Reshaping a nanobody against a bacterial acylphosphatase

The surface we are looking at is a helix and a neighbouring strand on acylphosphatase from a Chloroflexota bacterium. It offers our nanobody aliphatic side chains, charged groups along the helix, and strand backbone available for hydrogen bonding. Every structure and outcome here comes from computation, and none has been measured.

Here is the target: MKIVSILINGKVQGVGFRAFVLGCANSRGLIGWVKNLRDGRVNIVAGGSEHDLDVFLAAVKSGPPGSKVNHIIVDEVQYDERLNNGLQNFVVVGR

And here is the starting nanobody: EVQLVESGGGVVQPGGSLRLSCVASRITYSILIMAWYRQTPGNQRDWLATIGFLGSTNYADSVKGRFTVSRDNAKNTVYLQMNSLRPEDTALYYCRDIIFEYWGQGTLVTVSS

The two are predicted to dock like this:
Amino acid sequence: MKIVSILINGKVQGVGFRAFVLGCANSRGLIGWVKNLRDGRVNIVAGGSEHDLDVFLAAVKSGPPGSKVNHIIVDEVQYDERLNNGLQNFVVVGR
Amino acid sequence: EVQLVESGGGVVQPGGSLRLSCVASRITYSILIMAWYRQTPGNQRDWLATIGFLGSTNYADSVKGRFTVSRDNAKNTVYLQMNSLRPEDTALYYCRDIIFEYWGQGTLVTVSS
């Protein structure tokens, strides 16, 4: 299992972006979460296969109507407490 | 703005090999999907290969088994290893950031005796 931490900059809060990400993640059977950051960015942590994550990364750029993705920064991470300790789904964090 | 710069083109005999590089500069984000294309005079650009951020790859049937795409994320560089080159591989070769739709300037590969 590969794990990535993703930071998304743009018009990505208040536009249904987290729900869009949830749909993309579920389509590929990914585990992890998506949350809004206080600085206006969106953070995703996702676990899955190399192929499924690459497909997911491409899909997230599109966003829902009314959104605009300006920048995406991806870091591969070796460990995430939730994912390595049995999280089995993808969830939206916070409101 | 991001600049994609291809290099490594040149003249090679049939059966030979070349390794092309595509370096992204002035980048403040991760390149998610990079692809290689080629173009002959009077024709559209043909897709050759694609590589994702984590290294997933796809190839056009015309180059499968002869060409290999790879990447080095630390260097923001994508490579195209071309083996068993044929005169039909003579073209201008481009890299492209598929997600943000940037093109490189191209590097010329000529395969002739």

We number each chain sequentially, without an antibody numbering scheme. In the binder's CDR1 loop, Ser30 pairs its backbone with target Ile72. CDR2 gathers around target Asp54 on the helix, while CDR3 rests farther along it, on target Ala58 and Lys61. Each candidate mutates the best design so far and is compared with it.

We begin with S56T, which appears to have no effect on predicted binding. In CDR2, serine hydrogen bonds to target Asp54 through both backbone and side chain. Threonine keeps those bonds and adds packing against target His51 and Asp54, but with no clear benefit, so serine stays.

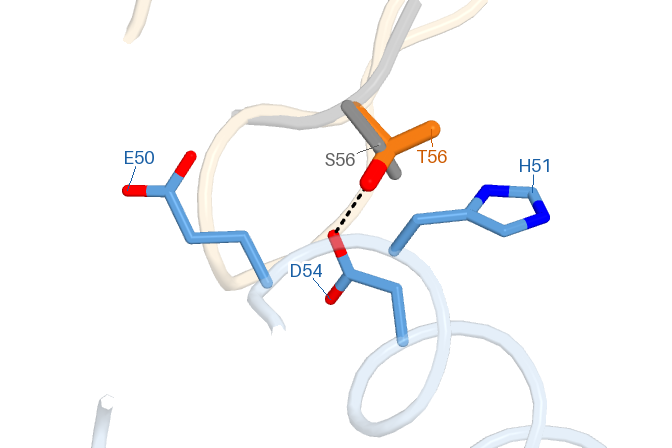
S56T is shown with the old side chain in gray, the new one in orange, and target Glu50, His51 and Asp54 in blue. Only one of the repeated predictions is pictured each time, with dashes for its possible hydrogen bonds; the text follows the consensus of the predictions, so the two can differ.

With L32R, the binder's modelled hold on the target loosens. This CDR1 leucine lies against target Leu57 and Ile72, and the arginine variant cannot be placed reliably. A charge is presumably unwelcome among those hydrocarbon side chains. We keep leucine.

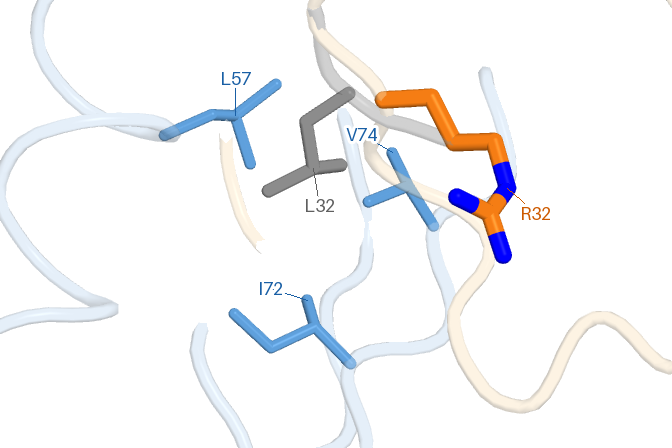
L32R is overlaid on the earlier pose, beside target Leu57, Ile72 and Val74.

For G52I, the prediction is a setback. The binder's Gly52, in CDR2, only grazes target Asp54, and with isoleucine no dependable complex emerges. There may be no room for a side chain, or the loop may need glycine's backbone freedom. Glycine stays.

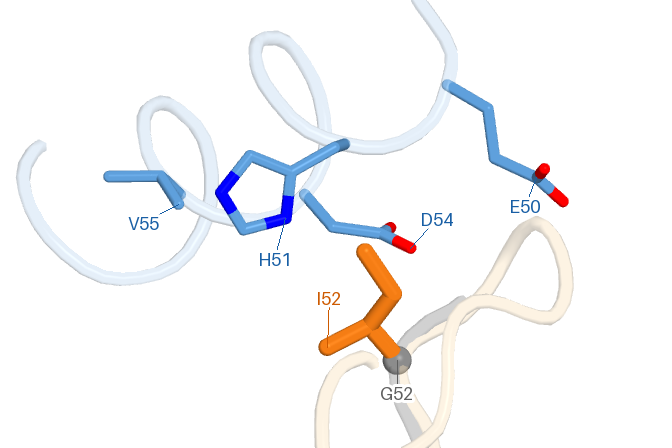
G52I is superimposed on the earlier pose, near target Glu50, His51 and Asp54.

In the calculations, L54N appears to compromise binding. The binder's Leu54 nestles among target Val4, Glu50, Leu53 and Asp54, with its backbone bonded to that aspartate. Asparagine is similar in size but polar, and leaves the binding geometry uncertain. It probably cannot replace the nonpolar packing, and we drop it.

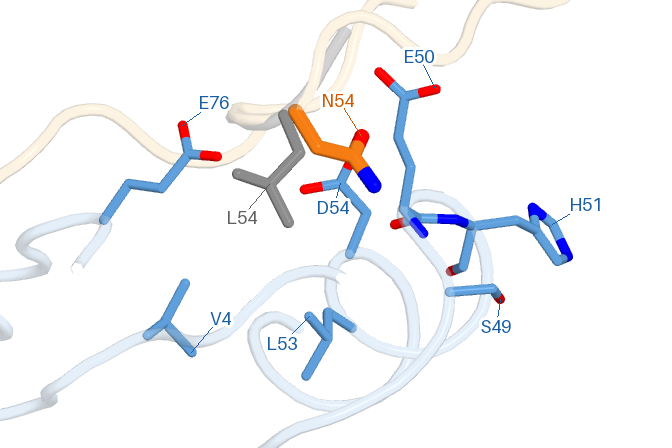
L54N is laid over the earlier pose, among target Val4, Glu50, Leu53 and Asp54.

The I99L candidate is predicted to bind more tightly than the best design so far. Both side chains reach from CDR3 to target Ala58 and Lys61, so the contacts alone do not explain the gain. Moving the branch away from the backbone may ease the fit. We carry Leu99 forward.

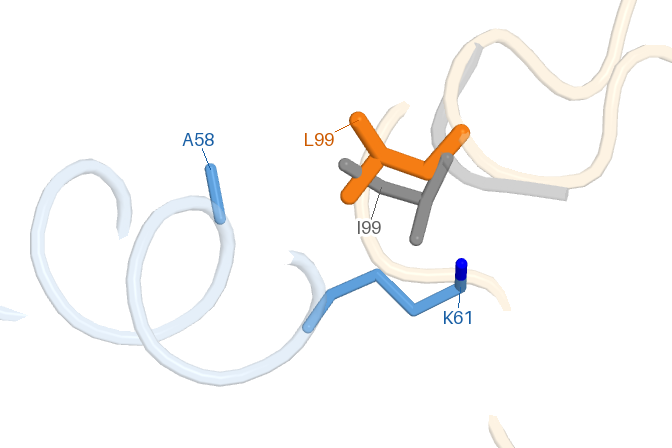
I99L is shown beside target Ala58 and Lys61.

The candidate combining T28D and L54G is expected to bind far less strongly. The binder's Thr28 had hydrogen bonded to target His71, and its Leu54 had covered the patch around target Val4 and Leu53. Now there is no trustworthy arrangement. Losing the leucine is a plausible cause, but we cannot separate the mutations, and neither is kept.

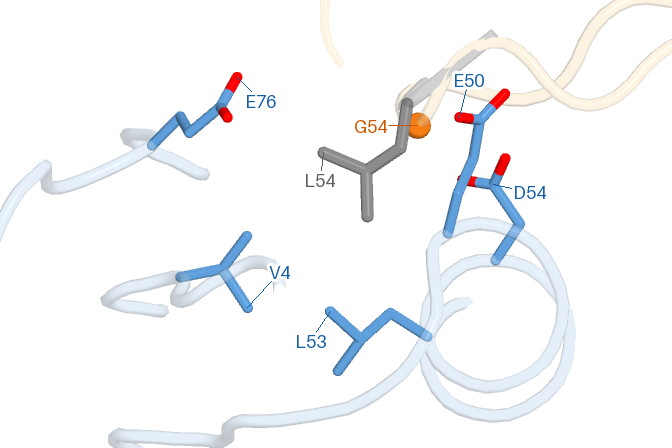
L54G is overlaid on the earlier pose, near target Val4, Glu50, Leu53 and Asp54.

F53R appears to impair predicted binding severely. The CDR2 phenylalanine touches target Val74 while its backbone bonds to target Asp54. Arginine could in principle make the same backbone bond, yet the variant finds no convincing position, suggesting that the nonpolar ring matters. Phenylalanine remains.

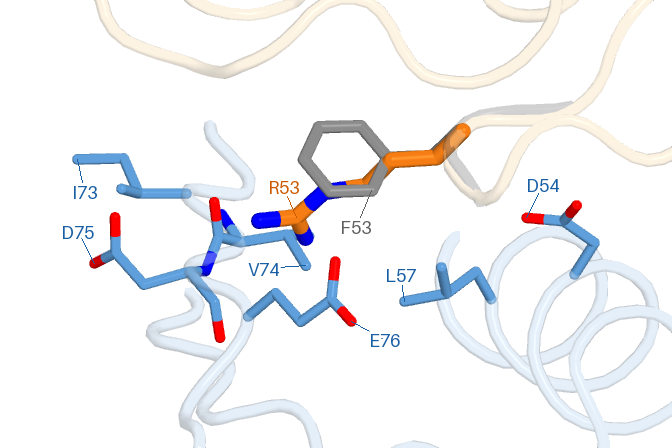
F53R is superimposed on the earlier pose, beside target Asp54, Leu57 and Val74.

With S30T and I98V together, the computed hold tightens. Threonine preserves serine's hydrogen bonds to the backbone of target Ile72 and Val74, and its packing extends to target Ile73, which serine also touched in the starting design. Binder position 98, in CDR3, makes no lasting target contact before or after. Threonine's branched shape generally suits strand pairing, but either mutation could be responsible. Both go forward.

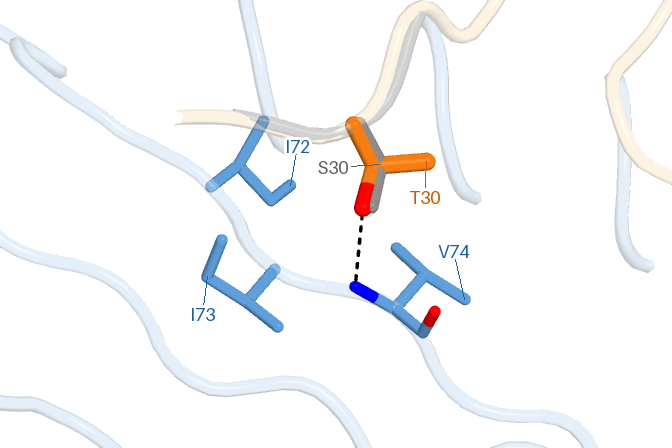
S30T is shown along target Ile72, Ile73 and Val74.

For G52S with F100L, the prediction is a major setback. The binder's Gly52 had brushed target Asp54, and its Phe100 had leaned on target Lys61. The new complex is too uncertain to read. Crowding in CDR2 or loss of the flat ring in CDR3 could each contribute, and we discard both mutations.

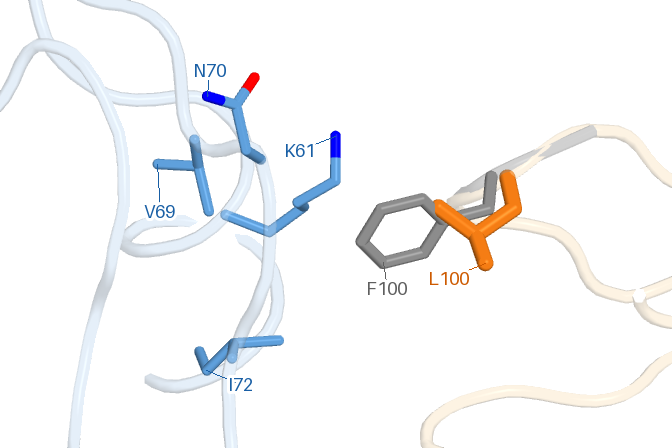
F100L is laid over the earlier pose, near target Lys61, Val69, Asn70 and Ile72.

In the calculations, T28Y with Y29I appears to compromise binding badly. Both original CDR1 residues meet target His71, threonine through a hydrogen bond and tyrosine through packing. The variant has no reliable placement, so we cannot tell which replacement does the damage. Neither is retained.

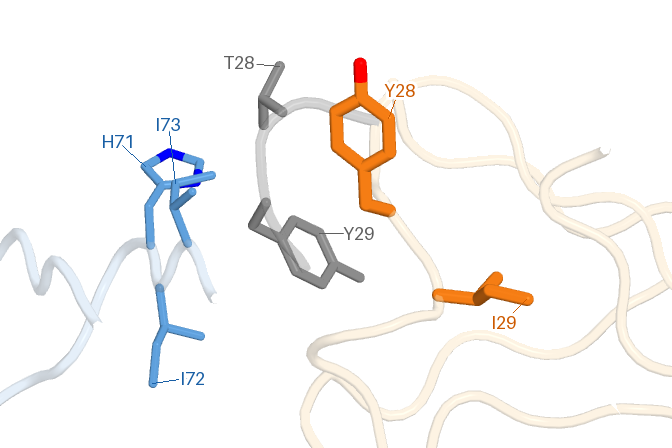
T28Y and Y29I are overlaid on the earlier pose, beside target His71, Ile72 and Ile73.

The Y29S candidate is predicted to bind much more tightly than the best design so far. Tyrosine rested against target His71, whereas serine touches target Ile72 and hydrogen bonds to its backbone. Elsewhere, the backbone of binder Leu99 gains a bond to target Lys61. A small polar residue may let the binder settle closer to the strand. We adopt Ser29.

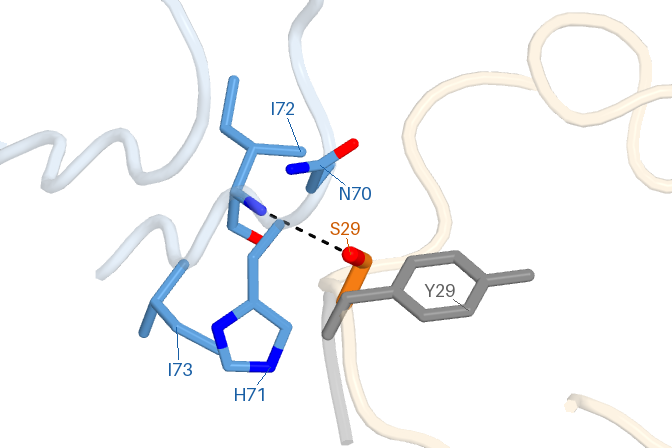
Y29S is shown with target Asn70, His71, Ile72 and Ile73.

S56T now comes up again, and this candidate is expected to bind more strongly. As before, threonine keeps the hydrogen bonds to target Asp54 and adds contact with target His51. The local contacts do not explain why this was neutral earlier, so the intervening mutations may have changed what the extra methyl group is worth. Thr56 goes forward.

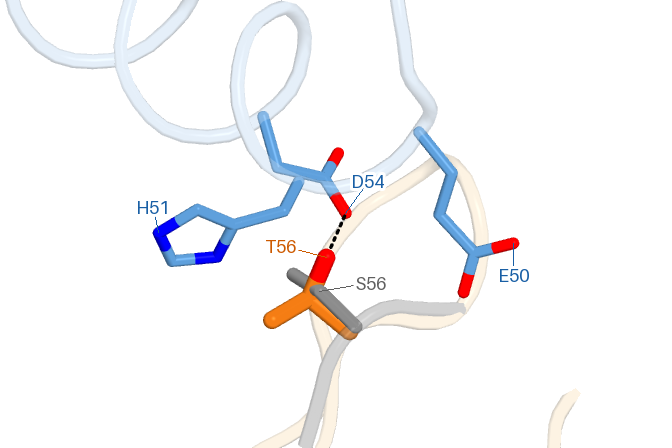
S56T is shown next to target Glu50, His51 and Asp54.

N58K appears to leave predicted binding about where it was. Neither asparagine nor lysine at this CDR2 position keeps in touch with the target, which probably explains the indifference. The binder's Leu32 picks up contact with target Val74, to no evident advantage, and asparagine stays.

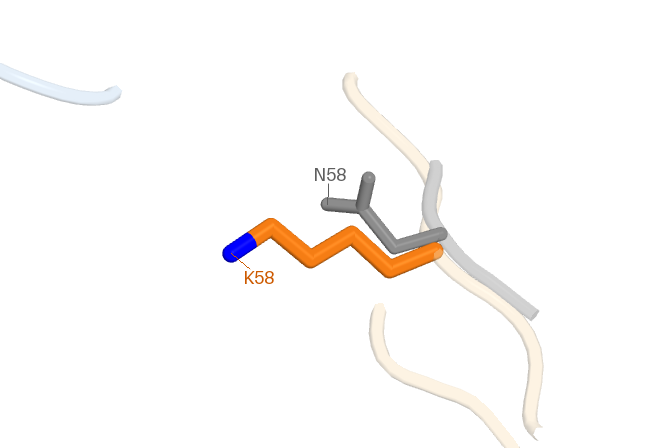
N58K is shown with no target residue near enough to draw.

With G55D, the modelled hold loosens sharply. The glycine backbone hydrogen bonds to target Asp54, while the new aspartate makes no stable contact. The binder shifts, its Leu32 and Phe100 lose target Ile72, and its Leu54 loses packing against target Asp54. Repulsion between the aspartates, or strain in the loop, could be the cause. We keep glycine.

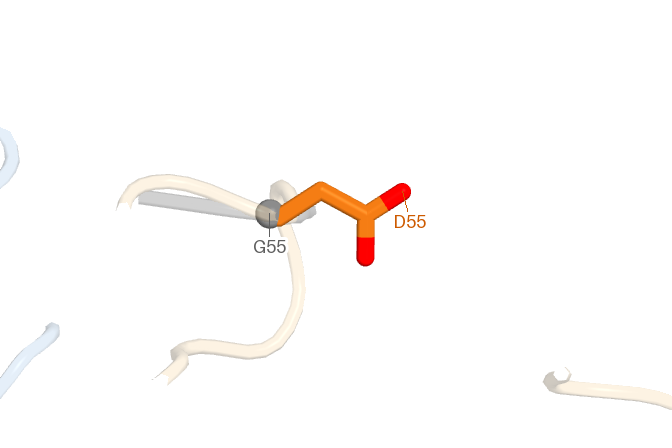
G55D is shown with the old binder overlaid on the new pose and no target residue near enough to draw.

For F53V, the prediction is a large step backward. Valine retains the backbone bond to target Asp54 but loses the ring's contacts with target Leu57 and Val74. Binder Ser29 and Phe100 also lose packing against target Ile72, and binder Gly55 loses its bond to target Asp54. Being hydrophobic seems insufficient here without reach, so phenylalanine stays.

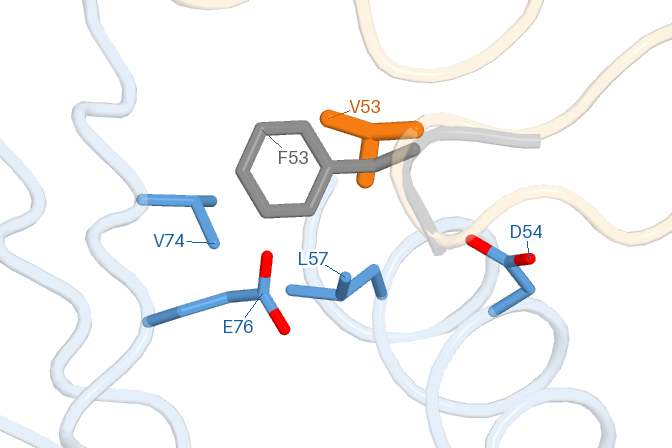
F53V is shown with target Asp54, Leu57, Val74 and Glu76.

In the calculations, L54I appears to weaken binding greatly. Isoleucine still meets target Glu50 and Asp54, but trades target Val4, Leu53 and Glu76 for Lys2 and Leu57. A new backbone bond from binder Gly55 to target Glu50 does not make up the difference. Because these side chains are isomers, shape is the likely issue. Leucine remains.

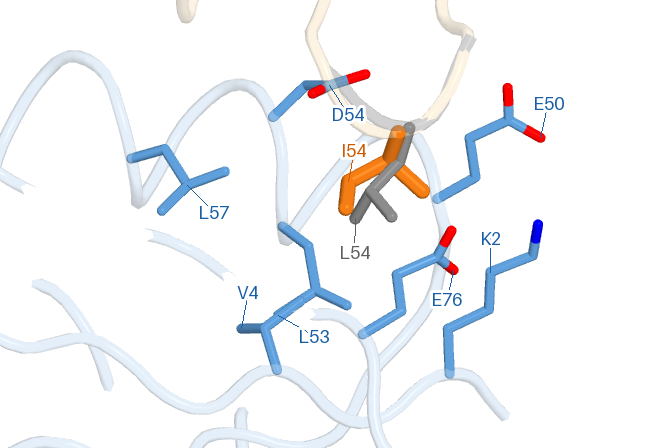
L54I is shown among target Lys2, Val4, Glu50, Leu53, Asp54, Leu57 and Glu76.

The L32W candidate is predicted to bind far less tightly than the best design so far. By now the leucine fits against target Leu57, Lys61 and Ile72, and tryptophan yields no credible complex. Its double ring is probably too bulky for that space, so we leave it behind.

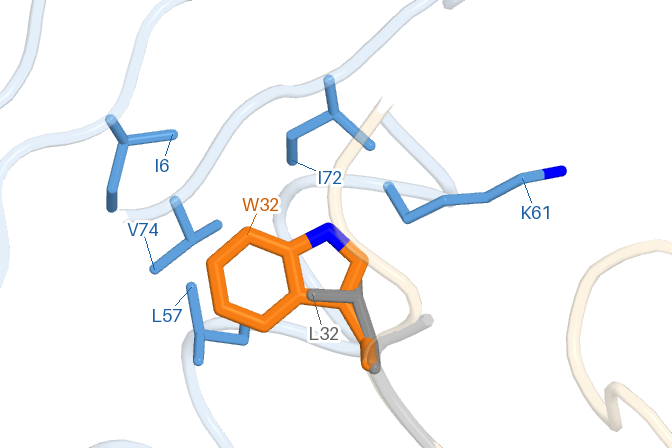
L32W is superimposed on the earlier pose, near target Leu57, Lys61 and Ile72.

The G52H candidate is expected to bind much less strongly. Glycine makes only glancing contact with target Asp54, and histidine leaves the binder's position unresolved. As with isoleucine, we can infer limited space or a backbone shape that favors glycine, which stays.

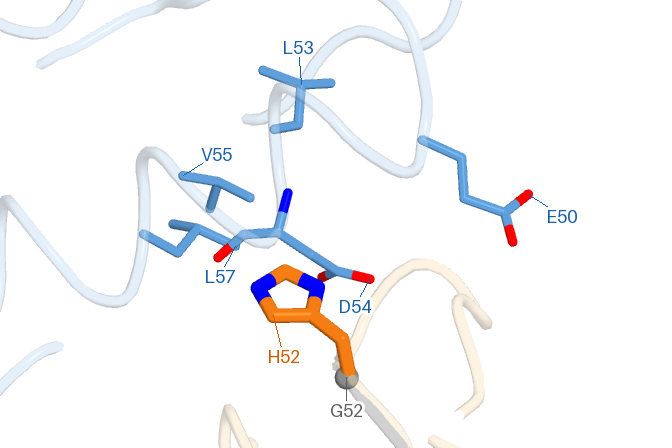
G52H is laid over the earlier pose, beside target Glu50, Leu53, Asp54 and Leu57.

The best design overall carries Y29S, S30T, S56T, I98V and I99L. It is predicted to bind far better than the start, and its interface is modelled with confidence.

Here is its sequence: EVQLVESGGGVVQPGGSLRLSCVASRITSTILIMAWYRQTPGNQRDWLATIGFLGTTNYADSVKGRFTVSRDNAKNTVYLQMNSLRPEDTALYYCRDVLFEYWGQGTLVTVSS

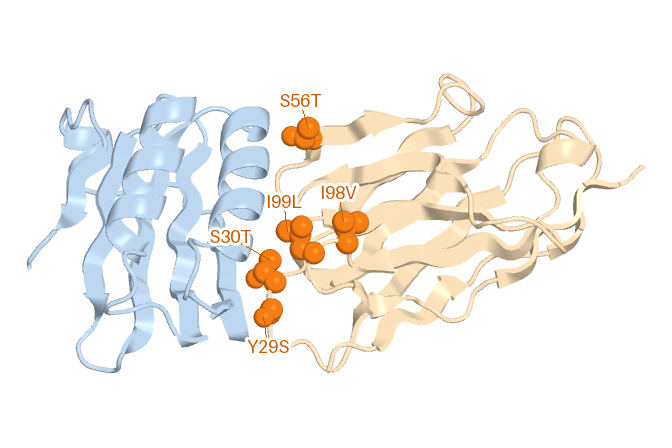
The whole final complex shows the target in pale blue and the binder in pale orange, with side chains that differ from the start as orange spheres.

So what does this target want from a binder? Along the strand, the predictions favor small hydroxyl-bearing residues in CDR1: Ser29 and Thr30 bond to the target's backbone, and Thr28 bonds to target His71. On the helix, they favor a CDR2 loop whose backbone, from positions 53 through 56, surrounds target Asp54 with hydrogen bonds, with threonine preferred at 56 once the other mutations are present.

Around these polar anchors, the predictions favor nonpolar side chains of particular shapes. The binder's Leu32 fits against target Leu57 and Ile72, its Phe53 spans target Leu57 and Val74, and its Leu54 reaches target Val4 and Leu53. In CDR3, Leu99 and Phe100 both lie against target Lys61.

What the predictions discourage in the binder is replacing glycine with a bulky residue at 52 or an acid at 55, putting arginine at 32 or 53, enlarging 32 to tryptophan, or shrinking 53 to valine. At position 54 they favor leucine over every alternative tried, even its own isomer.